The target was an ANTAR domain-containing protein from an unclassified Nocardioides, possibly a single domain of it: MTTQQRSTTVAPGGSAAVLADLAHAQQRIAQLTEALDTRGVIGRAQGIIMERYEVDEGQALEVLKRVSSQSDIPLRDIAAHLVETRRLPK

The starting binder was a nanobody, numbered here sequentially along its chain: QVQLVEYGGGSVQAGGYLRLSCVASGSISSIEMIGWYRQAPGKERELVASIIIGGVLKYADSVKGRFTISRDNAKNTVYLQMNSLKPEDTAVYYCAAKTSSNPGTYYWGQGTQVTVSS

The site combined helical target residues (Arg52, Tyr53, Gln59, Glu62, Val63, Arg66, Val67, Gln70) with loop residues (Glu54, Val55, Arg86, Arg87, Leu88). Initially, the binder's CDR2 lay along the helical stretch from Gln59 to Gln70, CDR1 reached Tyr53 and Lys90, and CDR3 met Arg52 and Glu54.

All structures and effects reported here came from a model's prediction of the interface, and none was measured. Each trial was built on and compared with the best design so far, called the template.

## Trial 1: CDR1 and CDR2

E32D with I53G was predicted to diminish binding. Binder Asp32 kept glutamate's hydrogen bond and packing with target Tyr53. Ile53 had rested against the target's Tyr53 and Leu88, whereas glycine only grazed the surface, and framework Tyr37 lost its hydrogen bond to target Glu54. Lost hydrophobic packing was a plausible cause.

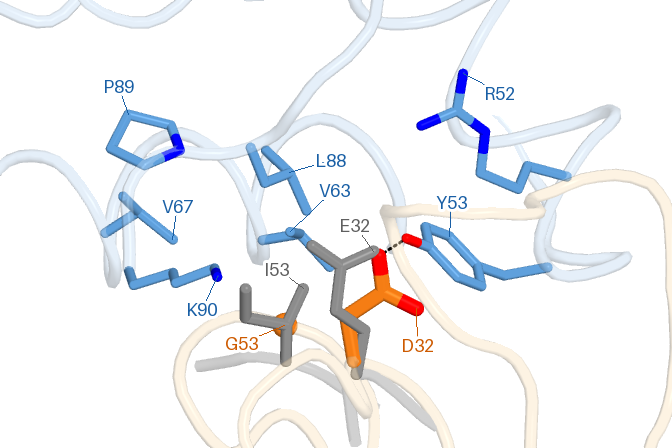
I53G and E32D near target Tyr53, Val63, Val67 and Leu88, with old side chains gray, new ones orange and target residues blue. These views use one predicted model apiece and draw its polar contacts as dashes; the text follows the consensus of the predictions, so the two can differ.

## Trial 2: CDR2 and CDR3

G54N and P103L made the nanobody much less likely to bind, by the model. The backbone of binder Gly54 had hydrogen-bonded to target Arg66 and Gln70, and Pro103 had leaned on target Arg52. The variant could not be placed reliably, so its contacts were unknown.

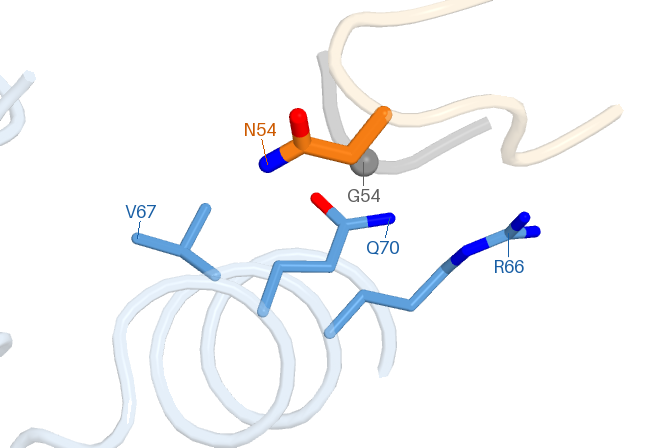
G54N beside target Arg66, Val67 and Gln70.

## Trial 3: CDR2

I52F with G54A was predicted to diminish binding sharply, and no dependable pose emerged. Binder Ile52 had sat against target Tyr53. A phenyl ring there, or a methyl group at position 54, may have crowded the loop's approach.

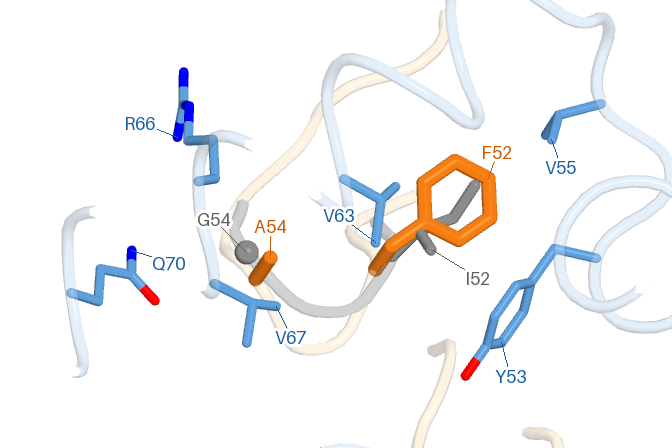
G54A and I52F with target Tyr53, Val63, Arg66 and Gln70.

## Trial 4: CDR1 and CDR2

S30G, G54P and G55R left the binder far less likely to bind, by the model, and its position uncertain. Ser30 had only brushed target Lys90, but both glycines had made backbone hydrogen bonds to target Arg66. Proline restricts the backbone and lacks an amide hydrogen, which could have disrupted this turn.

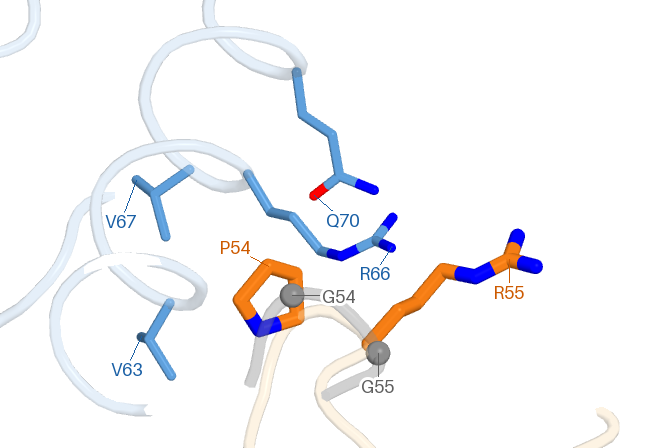
G54P and G55R near target Arg66, Val67 and Gln70.

## Trial 5: CDR1 and CDR2

Together, E32M and I53R were predicted to diminish binding greatly. No trustworthy complex resulted. Methionine could not be expected to reproduce binder Glu32's hydrogen bond to target Tyr53, and arginine put a charge where Ile53 had met a largely nonpolar patch. Either might have mattered.

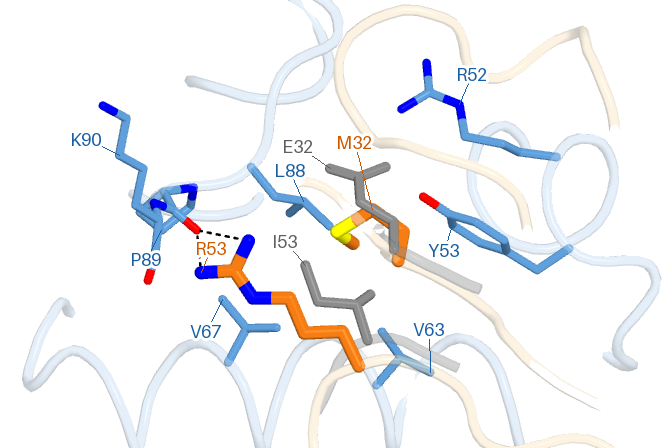
I53R and E32M with target Tyr53, Val63, Val67 and Leu88.

## Trial 6: CDR3

S101T with G104D was predicted to boost binding, and the variant became the template. Neither original residue had touched the target consistently. Now binder Asp104 formed a salt bridge with target Arg52, while the backbones of Thr101 and Ser100 hydrogen-bonded to target Arg87. An acidic side chain suited this arginine-rich region, although the two changes were not separated.

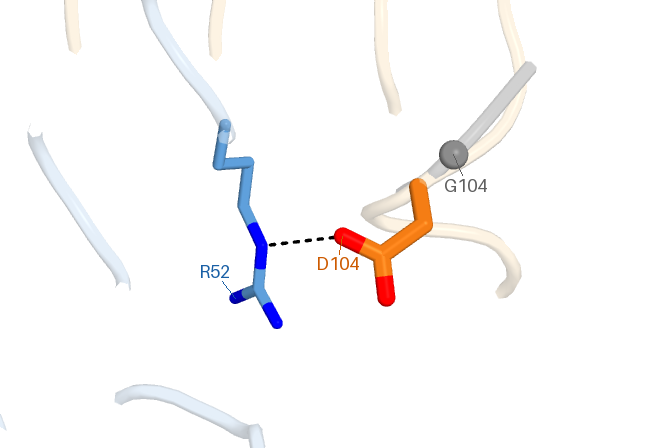
G104D beside target Arg52.

## Trial 7: CDR2 and CDR3

With L57W and Y106F, the nanobody was more likely to bind, by the model, and both changes were carried forward. Binder Trp57 retained leucine's backbone hydrogen bond to target Gln59. Phe106 lacked the hydroxyl that had bonded to target Glu54, against which framework Leu47 now packed. Binder Glu32 and Val56 stopped packing on target Tyr53 and Arg66, respectively. These contacts did not readily explain the gain.

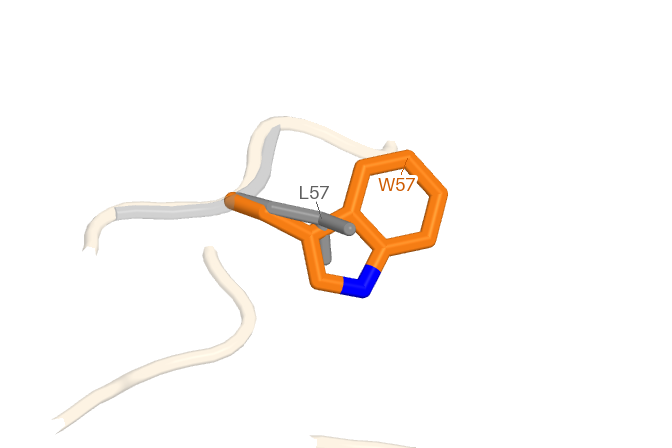
L57W, with no target residue close enough to be drawn.

## Trial 8: all three CDRs

The combination of E32N, I53V and S100N was predicted to boost binding and became the template. Binder Asn100 exchanged serine's backbone bond with target Arg87 for packing on Leu88 and a hydrogen bond to its backbone. Asn32 gave up the hydrogen bond to target Tyr53. Binder Val53 packed only on Val67, where isoleucine had also reached Tyr53 and Leu88, and binder Ile52 gained contact with target Val63. The new hold on Leu88 may have outweighed the losses.

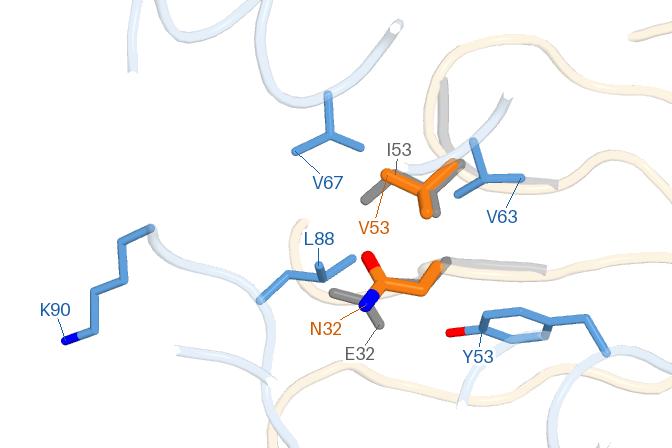
I53V and E32N near target Tyr53, Val63, Val67 and Leu88.

## Trial 9: CDR2 and CDR3

K58L, T101A and P103Q were predicted to diminish binding severely. In the template, these binder positions had packed on target Val55, bonded through the backbone to Arg87 and packed on Arg52, respectively. Without a credible pose, the loss could not be traced to any one contact.

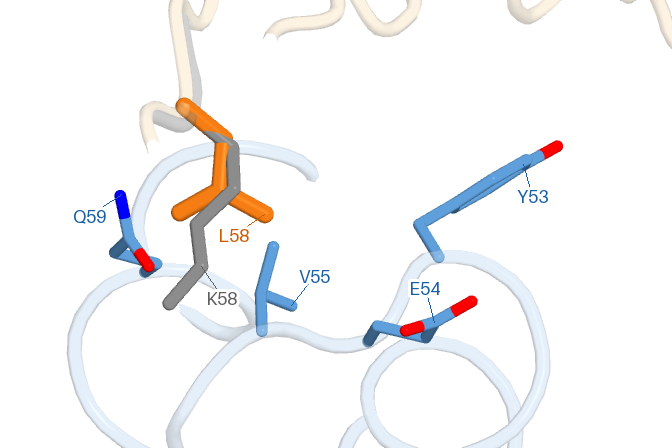
K58L, laid onto the template's pose, near target Glu54, Val55 and Gln59.

## Trial 10: CDR2

I52V with K58N left predicted binding essentially unchanged, and the template was retained. Binder Val52 covered target Tyr53 and Val63, as isoleucine had. Asn58 preserved lysine's packing on target Val55 and added hydrogen bonds to Gln59 and the Glu54 backbone, while binder Asn32 settled against Tyr53. The extra contacts brought no net benefit, perhaps because polar groups must shed water to form them.

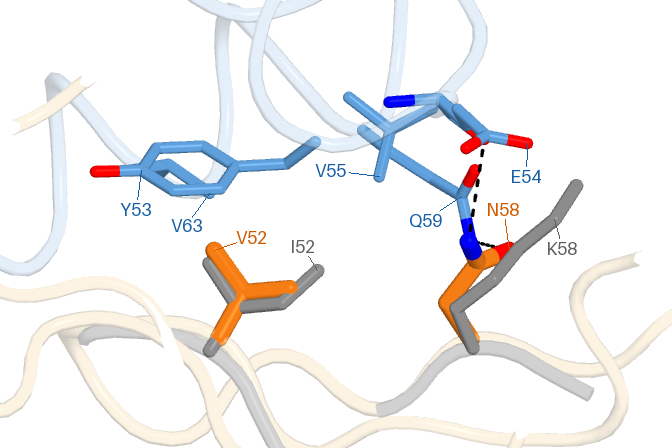
K58N and I52V with target Tyr53, Glu54, Val55, Gln59 and Val63.

## Trial 11: CDR2

G54T and W57N made the design less likely to bind, by the model. Binder Asn57 kept the backbone bond to target Gln59. Thr54 packed on target Arg66, Val67 and Gln70, and its backbone bonded to Arg66 where glycine's had bonded to Gln70. Binder Val56 gained Arg66, but Val53 lost Val67, suggesting that the added side chain had shifted the loop. Removing tryptophan may also have contributed.

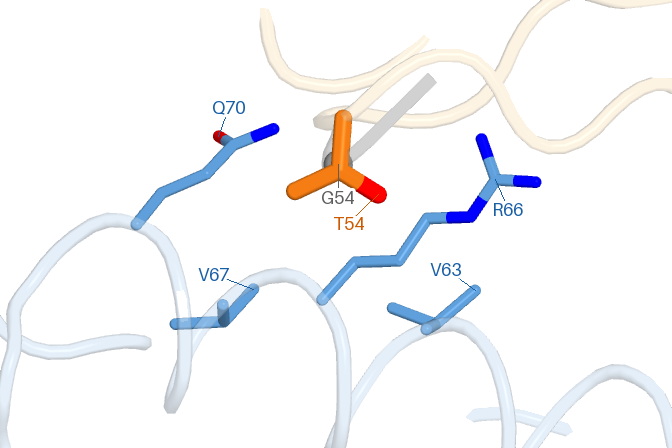
G54T against target Arg66, Val67 and Gln70.

## Trial 12: CDR2

I52L, V53Y and V56N were predicted to diminish binding greatly, leaving no reliable pose. The original binder residues had together covered target Tyr53, Glu62, Val63 and Val67. Altered branching, a large ring and a polar amide probably fitted this mostly hydrophobic surface poorly in combination.

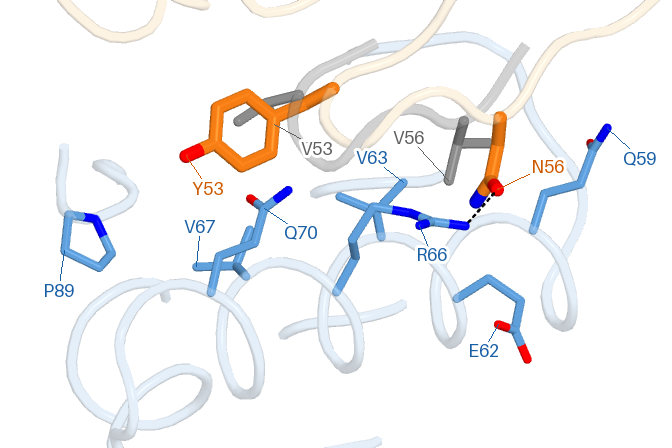
V53Y and V56N near target Glu62, Val63, Arg66 and Val67.

## Trial 13: CDR2

With G54N and K58E, the nanobody was much less likely to bind, by the model, and could not be positioned with confidence. Asparagine may have disturbed binder Gly54's backbone bond to target Gln70. Glutamate, replacing the lysine that had packed on target Val55, may have been repelled by neighbouring Glu54.

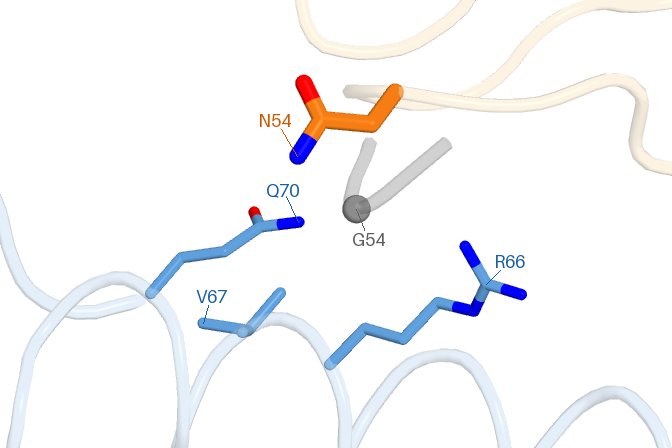
G54N, laid onto the template's pose, beside target Arg66, Val67 and Gln70.

## Trial 14: CDR2

G54Y with G55R was predicted to diminish binding markedly. Like threonine earlier, binder Tyr54 packed on target Arg66, Val67 and Gln70 and moved its backbone bond from Gln70 to Arg66. Binder Val53 again lost Val67, consistent with a displaced loop. Arg55 only skimmed target Arg66, as glycine had, but brought a like charge near it.

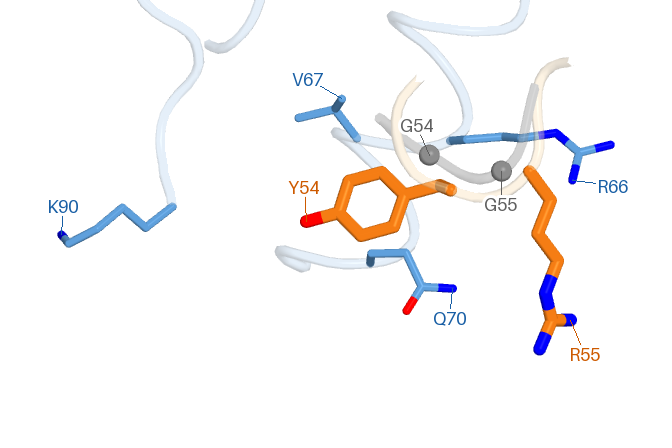
G54Y and G55R with target Arg66, Val67 and Gln70.

## Trial 15: CDR3

N100I and D104S were predicted to diminish binding steeply, and the pose became uncertain. Isoleucine had no side-chain amide to bond with the backbone of target Leu88. Serine could not replace the salt bridges that binder Asp104 by then made with both Arg52 and Arg86. Losing these polar anchors together was a likely explanation.

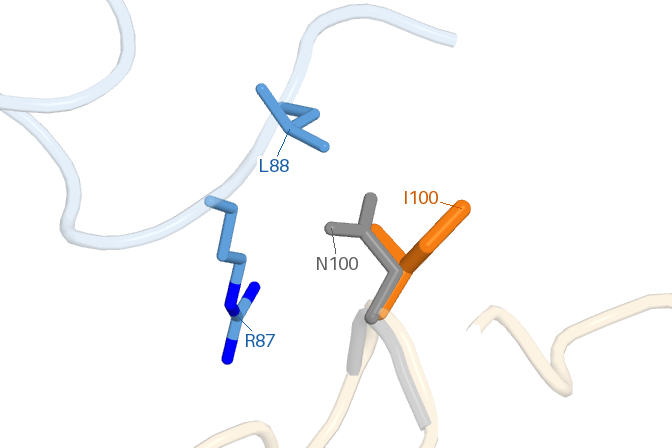
N100I, laid onto the template's pose, near target Arg87 and Leu88.

## Trial 16: CDR2 and CDR3

G54N with N100H made the binder far less likely to bind, by the model. Asn54 scarcely reached target Gln70, to which glycine had bonded, and His100 packed on target Lys90 in place of both contacts with Leu88. Binder Leu47 also left target Glu54. New contacts from binder Asn32 to target Tyr53 and from binder Val53 to target Val63 apparently did not compensate.

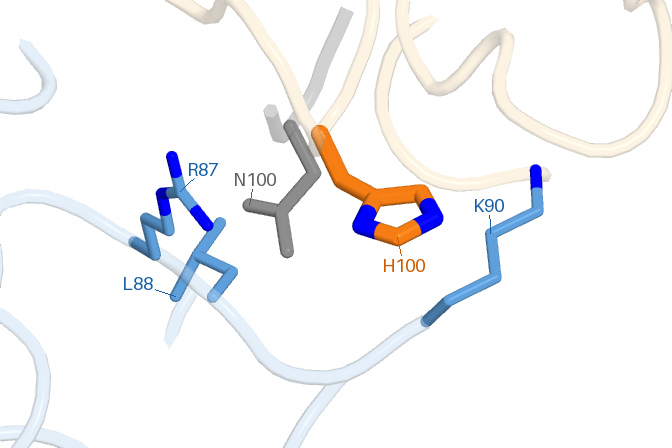
N100H near target Arg87, Leu88 and Lys90.

## Trial 17: CDR2

V53L with K58I was predicted to diminish binding substantially, with no dependable pose. Binder Val53 had packed on target Val67, and Lys58 on target Val55. Both replacements were hydrophobic, so a mismatch of shape, or the loss of a polar group at position 58, might have been responsible.

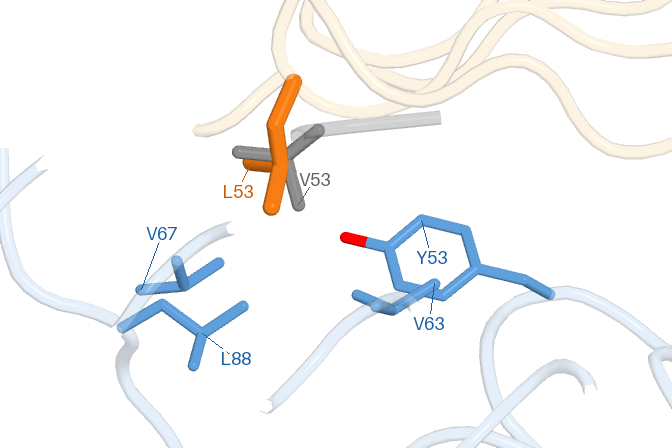
V53L with target Tyr53, Val63, Val67 and Leu88.

## The resulting design and the site's preferences

The best design came from trial 8 and carried E32N, I53V, L57W, S100N, S101T, G104D and Y106F. It had a confidently modelled interface and was far more likely to bind than the start, by the model. Its sequence was: QVQLVEYGGGSVQAGGYLRLSCVASGSISSINMIGWYRQAPGKERELVASIIVGGVWKYADSVKGRFTISRDNAKNTVYLQMNSLKPEDTAVYYCAAKTNTNPDTFYWGQGTQVTVSS

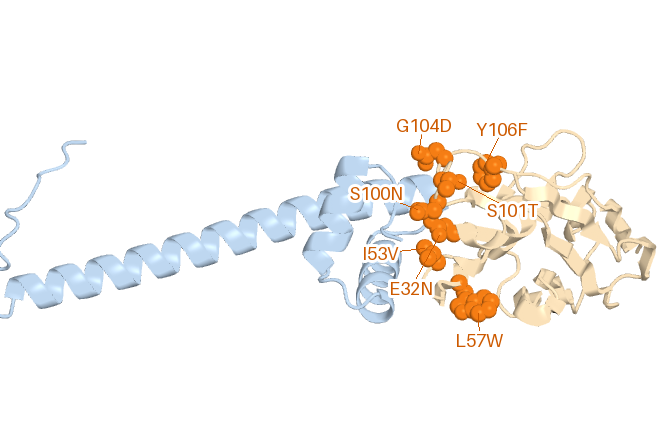
The whole final complex, with the target pale blue, the binder pale orange and side chains that differ from the start as orange spheres.

The predictions favored compact aliphatic side chains in CDR2: isoleucine or valine at binder position 52 against target Tyr53 and Val63, Val53 against Val67, and Val56 against Glu62 and Val63. Gly54 and Trp57 supplied backbone bonds to target Gln70 and Gln59, and position 58 accepted lysine or asparagine beside target Val55. Binder Met33 covered target Tyr53, while Tyr37 and Leu47 met Glu54.

In CDR3, the predictions favored an acidic residue at 104 for target Arg52 and Arg86, asparagine at 100 for Leu88, and Thr101 with its backbone bonded to Arg87. Binder Lys98 and Pro103 also held target Arg52.

Because changes were always combined, the warnings remained inferences. The predictions disfavored every variant that replaced binder Gly54 or Pro103, put glycine, leucine, arginine or tyrosine at 53, placed leucine, isoleucine or glutamate at 58, or removed Asn100 or Asp104. They favored a small, close-fitting CDR2 turn and well-matched polar contacts in CDR3 over added bulk.